Nanobody mutations at a helix and strand surface of Cas2

The binder covered a patch of the bacterial CRISPR-associated endoribonuclease Cas2 where a helix lies beside a beta strand. The helix offered acidic side chains at one end and leucines along its length, while the strand offered an arginine and an exposed backbone edge.

Target sequence: MRLIVFFDLPVKTRRDKRNYSEFRRFLLRDGYYPIQFSVYGRACGGLDRTDMHLARLKAHLPPRGSVRCMVVTEKQYASIEVLLGQQRPEEKQCEYEQLTF

Starting nanobody sequence: QVQLQESGGGLVQAGGSLRLSCAASGNFFSLNAMGWYRQAPGKERELVASIIGRRLTDYADSVKGRFTISRDNAKNTVYLQMNSLKPEDTAVYYCAASLLLIDLTGRNPESFYQYWGQGTQVTVSS

Predicted complex (target, then binder):
């Protein structure tokens, strides 16, 4: 299972920029990897681990903006078409770490 | 393609209890947001309770403390335990599911729910 997180956060004020940086830092520290700008992924293993990651994500939301997510299978994630650009190395490394665990 | 089937509706006296069940069938994963909506005659359909995953719950203020949503992912089933029922709870209750997009920053709008049951009537007599 993977979580895909989409966010749209204000970045106008100094406080807004701090909140953005803190949320992005939380994502990286909690094992999320960038897919593209404001889109992050995380390998979650099974359903119980997905629940824990959703709860942690909910608990660390920034005070303003929008945060949405999708839960997808590894097969669904692998079937995403890259119409322009290429897959990031972090997407593949996370896949290997999930399998070895 | 997911199908939702509600059960457990009926007639009950005020102060009584009912338990609604909603079984999901089809190519269904894990996922996501499931919930109960209700529509009384002449009123707009309203959210009663929702659950994201197994433990991120939300309730309408009018049912807090009386209703409990829970989920059995092994059976792909969501439940609504309704206690201390009031005549104002009389409505058709619909099960809904979103398997795709979830809004974590607010209450998921009704339009995020992709699949709906046919509804079950709950009637609370005084």

All structures and effects on binding described here were computed, and none was tested by experiment. Residues are numbered sequentially along each chain, without an antibody numbering scheme.

In the starting model, CDR2 lay against the helix. Binder R54 formed salt bridges with target D48 and D51, and binder L56 rested on target L54, A55 and K58. CDR3 residues L101 to T105 followed the strand, with binder I102 and L104 making backbone hydrogen bonds to target C69 and V67. Each mutant was built from and compared with the working design, meaning the best one so far.

G53->K, in CDR2, sharply lowered predicted binding. The glycine had only grazed target D51, and with lysine the binder could not be placed reliably. A positive charge near an aspartate might look attractive, but this loop may have needed glycine's small size or backbone freedom to sit well against the helix.

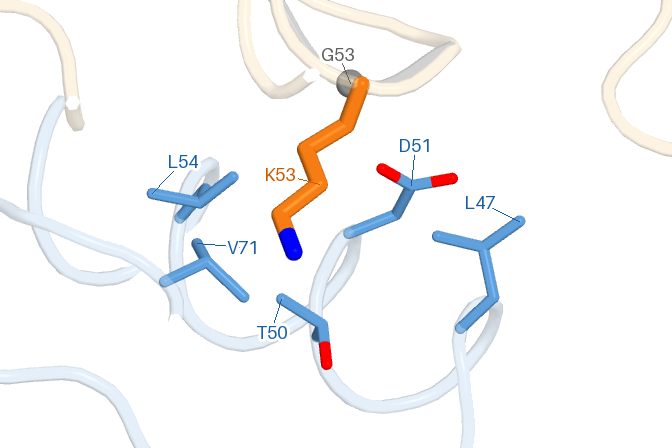
G53->K laid onto the earlier pose near target T50, D51 and L54, with the old residue in gray, the new one in orange and target residues in blue. Dashes in these pictures mark polar contacts in a single prediction; only those that persist from model to model count as bonds in the text.

The interaction made by the CDR3 mutant F112->L was predicted to be weaker than that of the working design. The phenylalanine had lightly touched target R68, whereas leucine found no lasting contact. An aromatic ring can lie against arginine's flat, charged end, and losing that possibility may have outweighed a new contact between binder L31 and target T50.

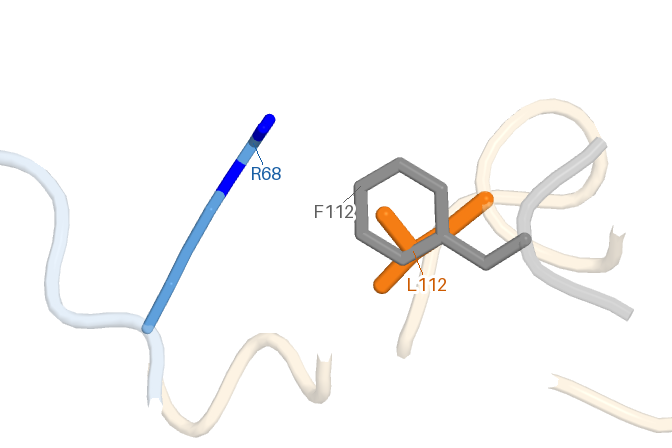
F112->L beside target R68.

In models of the complex, G53->D/L101->I/F112->L bound far less favorably than the working design. No dependable pose emerged. Binder L101 had nestled against target F6, R68 and M70, a fit that isoleucine's earlier branch could disturb, and the new aspartate risked repulsion from target D51. F112->L had already been unfavorable alone, so the blame could not be divided.

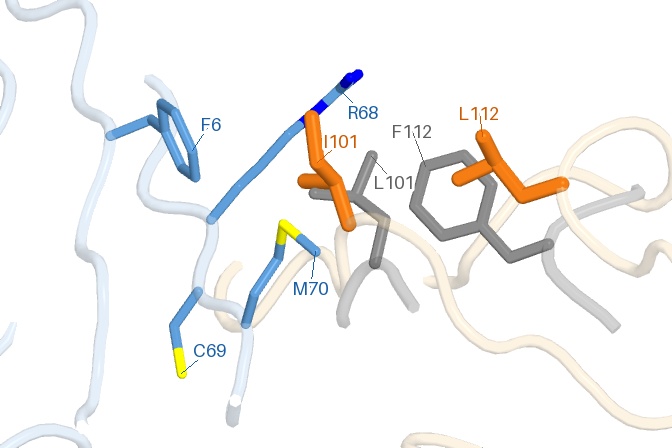
L101->I and F112->L with target F6, R68, C69 and M70.

The predicted affinity of F29->S/R54->K/D58->F fell steeply. Binder F29, in CDR1, had leaned on target T73, binder R54 had bridged target D48 and D51, and binder D58 had no regular partner. The mutant's position on Cas2 was uncertain. Lysine keeps arginine's charge but lacks its broad hydrogen-bonding head, which was one possible source of the loss.

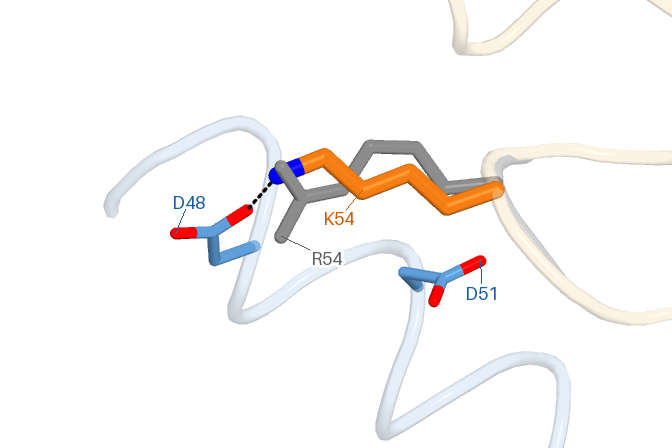
R54->K near target D48 and D51.

R54->W/L101->T/F112->Y greatly reduced modeled binding and left no convincing arrangement of the complex. Tryptophan removed the charge facing target D48 and D51, while threonine put a small polar group where leucine had met target F6 and M70. Both seemed more disruptive than adding a hydroxyl to the ring near target R68, although none was tested alone.

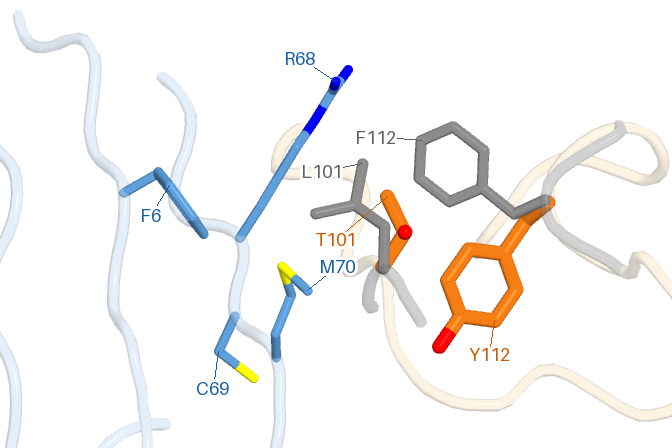
L101->T and F112->Y laid onto the earlier pose near target F6, R68 and M70.

With R54->K/L56->T/L100->Q, the computed interaction lost much of its strength. The structure was too uncertain to show new contacts. Binder L56 had covered target L54, A55 and K58, and binder L100 had brushed target C69 and M70. Making both polar plausibly cost hydrophobic contact just as lysine altered the salt bridges to the helix.

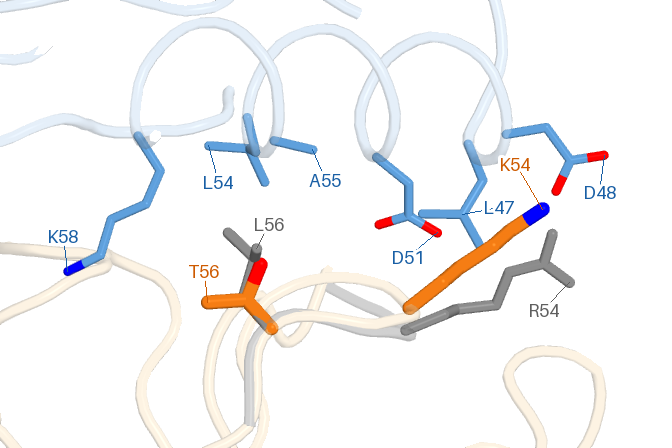
R54->K and L56->T laid onto the earlier pose near target D48, D51, L54, A55 and K58.

When modeled with Cas2, S30->R/L31->P/D103->S bound much less favorably than the working design, with no well-defined placement. Serine removed the charge that had paired binder D103 with target R68. In CDR1, S30 had only skimmed target M1, L47 and V71, and binder L31 had no stable contact, but a bulky arginine and a rigid proline could also have reshaped that loop.

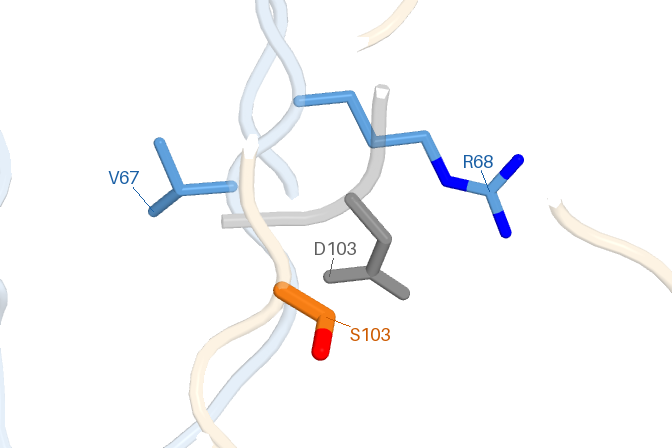
D103->S beside target V67 and R68.

Expected affinity dropped heavily for F29->Y/L101->V/T105->V, and its pose could not be trusted. Binder T105 had hydrogen-bonded to the backbone of target V67, and valine has a similar shape without the hydroxyl. The shorter side chain at binder position 101 may also have fallen short of target F6 and M70. The effect of tyrosine near target T73 remained unknown.

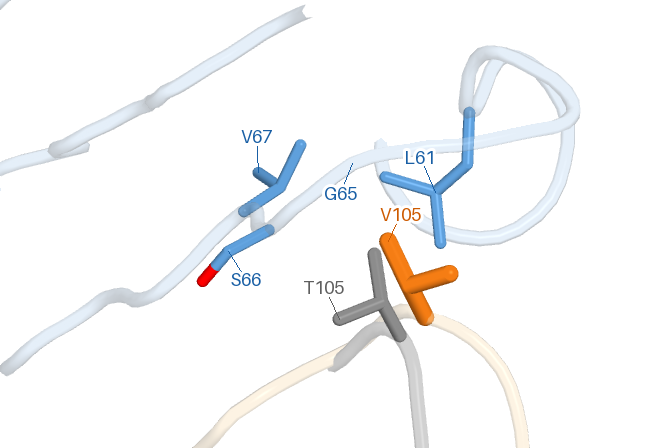
T105->V with target L61, G65, S66 and V67.

D103->E raised predicted binding. Glutamate kept the salt bridge and close contact with target R68 and added a hydrogen bond to target S66. Its extra methylene apparently let the same charge reach both partners, which was enough to offset binder T105 easing away from target L61 and V67 while keeping its hydrogen bond. This mutant became the working design.

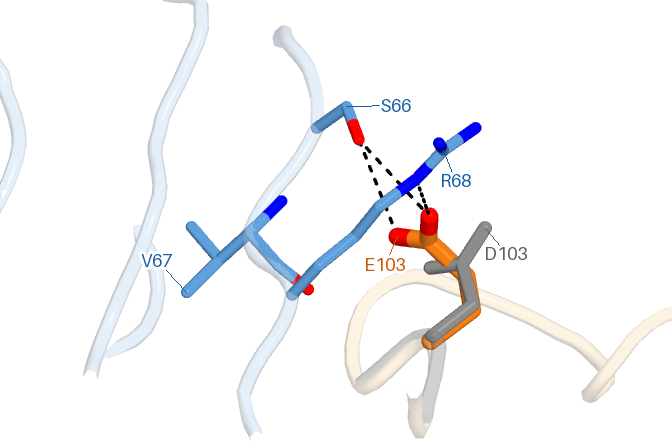
D103->E with target S66, V67 and R68.

The modeled interaction of R54->G/E103->D/T105->S was far weaker than that of the new working design. Glycine kept the backbone hydrogen bond to target D51 but lost the salt bridges to target D48 and D51. Aspartate undid the previous gain, giving up the bond to target S66. Serine added a backbone hydrogen bond with target V67, although binder L104 no longer pressed against that residue. Backbone bonding seemed a poor substitute for the lost side-chain interactions.

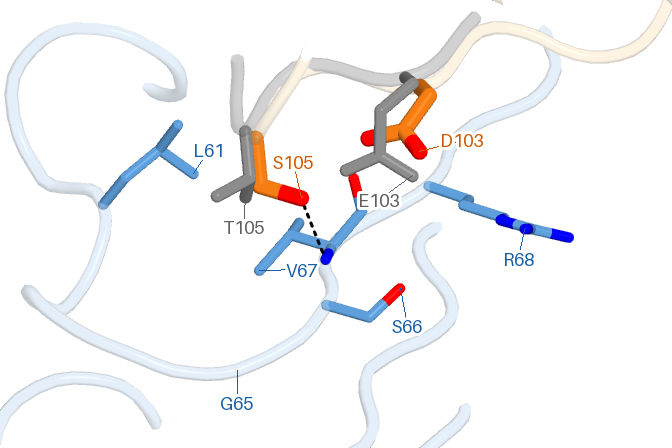
T105->S and E103->D with target L61, S66, V67 and R68.

In the computed complex, G53->D/L56->Y/E103->A bound far less favorably and had no credible pose. Alanine could not reproduce the glutamate's bonds to target S66 and R68. Aspartate again brought negative charge toward target D51, and tyrosine may have been too large for the leucine's place on target L54 and K58. Any of these could have contributed.

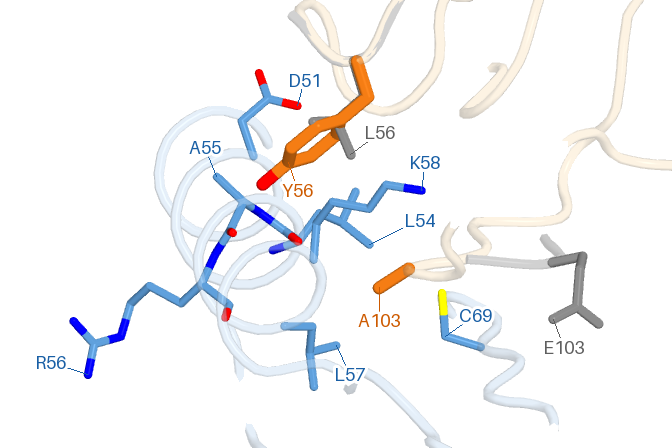
E103->A and L56->Y laid onto the earlier pose near target L54, A55, K58 and C69.

The predicted affinity of F29->S/L104->V/T105->S decreased. Binder L104 had sat between helix and strand, among target L57, L61, V67 and C69. Valine kept those neighbors and the backbone hydrogen bonds, and also met target K58 and R68. Binder S105 gained contact with target L61, S66 and V67, and binder S29 grazed target M1, while binder L101 lost target M70. These contacts did not readily explain the decline, though valine may have filled the groove less deeply.

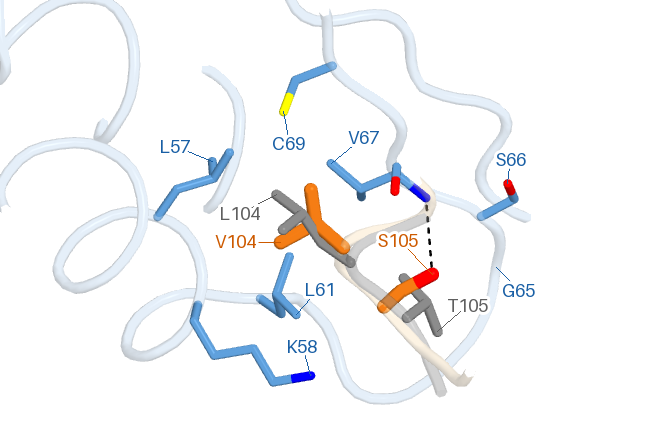
L104->V and T105->S with target L57, L61, S66, V67 and C69.

R54->Y/L101->F/F112->S lowered computed binding by a wide margin. Tyrosine lay against target L47 and D51 and kept the backbone hydrogen bond, but could form no salt bridges. Phenylalanine retained the leucine's contacts with target F6 and M70. Serine abandoned target R68, on which binder F112 rested in the working design, and binder E103 lost its bond to target S66. Renewed contact of binder T105 with target L61 and V67 evidently did not compensate.

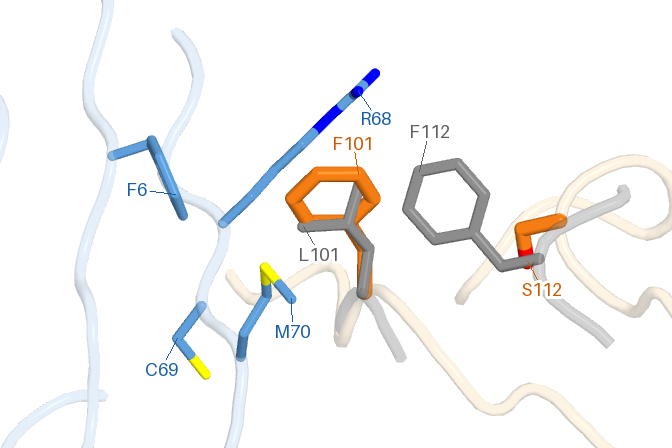
L101->F and F112->S with target F6, R68 and M70.

The F29->L mutant's predicted interaction kept about the strength of the working design. Binder F29 had no persistent contact in that design, and leucine only brushed target M1, V71 and T73. This suggested a peripheral position where the choice of hydrophobic side chain mattered little. The mutation was not kept.

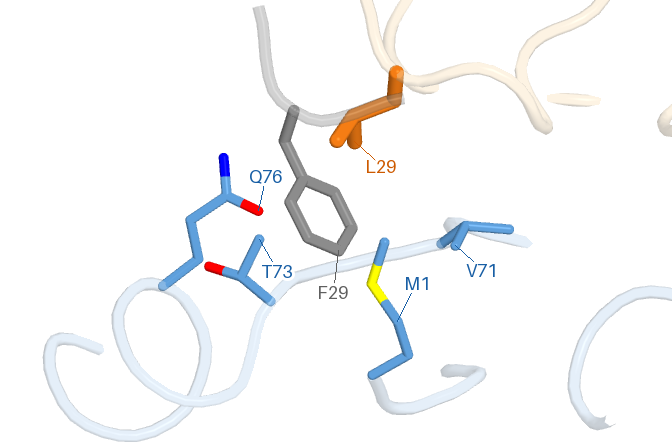
F29->L near target M1, V71, T73 and Q76.

In models with the target, F29->S/L56->I/T105->S bound more favorably than the working design and replaced it. Binder S29 lightly touched target M1 and L47, and isoleucine preserved the leucine's contacts with target L54 and K58. Binder S105 kept the hydrogen bond to the target V67 backbone and settled against target S66. No single mutation could be credited. Both serines had also accompanied L104->V, so the opposite outcomes pointed to a cost of that valine, a benefit of L56->I, or both.

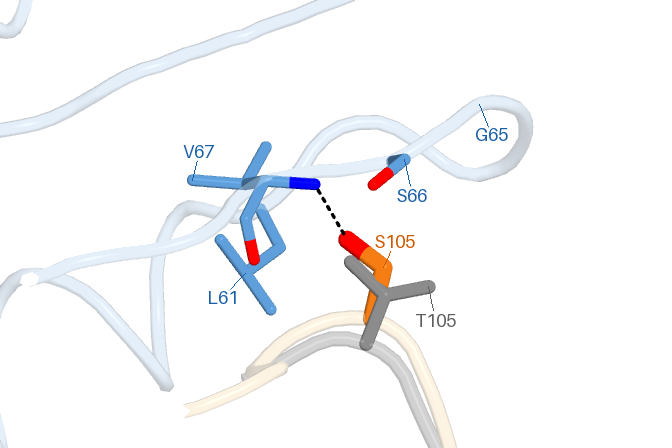
T105->S with target L61, G65, S66 and V67.

For S29->M/G53->K/R54->M, expected affinity decreased. Binder M29 gained contact with target L47, and binder K53 lay on target L54, so lysine could be accommodated in this setting. However, binder M54 only grazed target D51, losing arginine's backbone hydrogen bond there and its salt bridge to target D48. Binder R55 also lost the salt bridge to target D51 that it made in the working design. The added nonpolar contact probably could not replace those charge pairs.

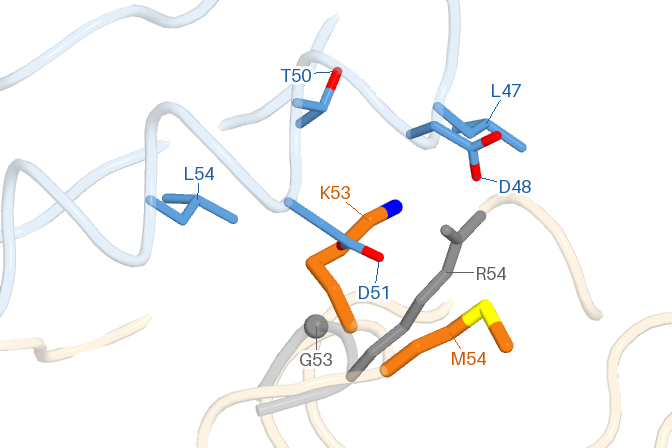
G53->K and R54->M with target L47, D48, D51 and L54.

The best design overall carried F29->S/L56->I/D103->E/T105->S. It was predicted to bind far better than the starting nanobody, with moderate confidence in the modeled interface.

Final sequence: QVQLQESGGGLVQAGGSLRLSCAASGNFSSLNAMGWYRQAPGKERELVASIIGRRITDYADSVKGRFTISRDNAKNTVYLQMNSLKPEDTAVYYCAASLLLIELSGRNPESFYQYWGQGTQVTVSS

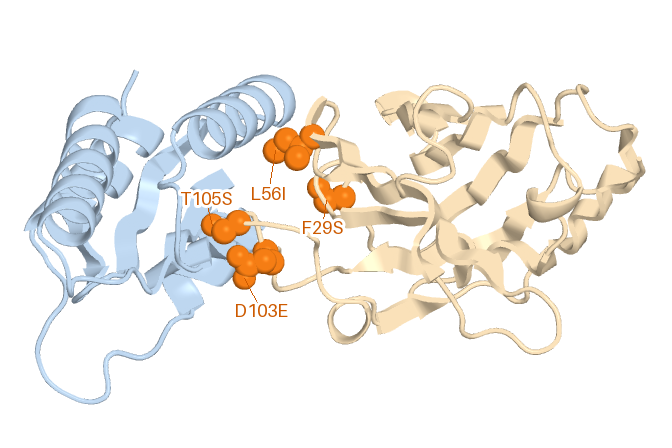
The final complex, with Cas2 in pale blue, the nanobody in pale orange and side chains that differ from the start as orange spheres.

Along the helix, the predictions favored arginines at binder positions 54 and 55, facing target D48 and D51, followed by an aliphatic residue such as I56 on target L54 and K58. Along the strand, they favored binder L101 against target F6 and M70, backbone pairing through binder I102 and L104, and the L104 side chain in the hydrophobic groove. Glutamate at binder position 103, reaching target S66 and R68, was the only gain isolated to one mutation. The better models also had a small hydroxyl side chain at binder position 105 for the target V67 backbone and kept binder G53 and F112, while binder position 29 was more permissive. The predictions argued against removing the charges at binder positions 54 and 103, adding charge at 53, or shrinking the leucines at 101 and 104, although most of that evidence came from combined mutations.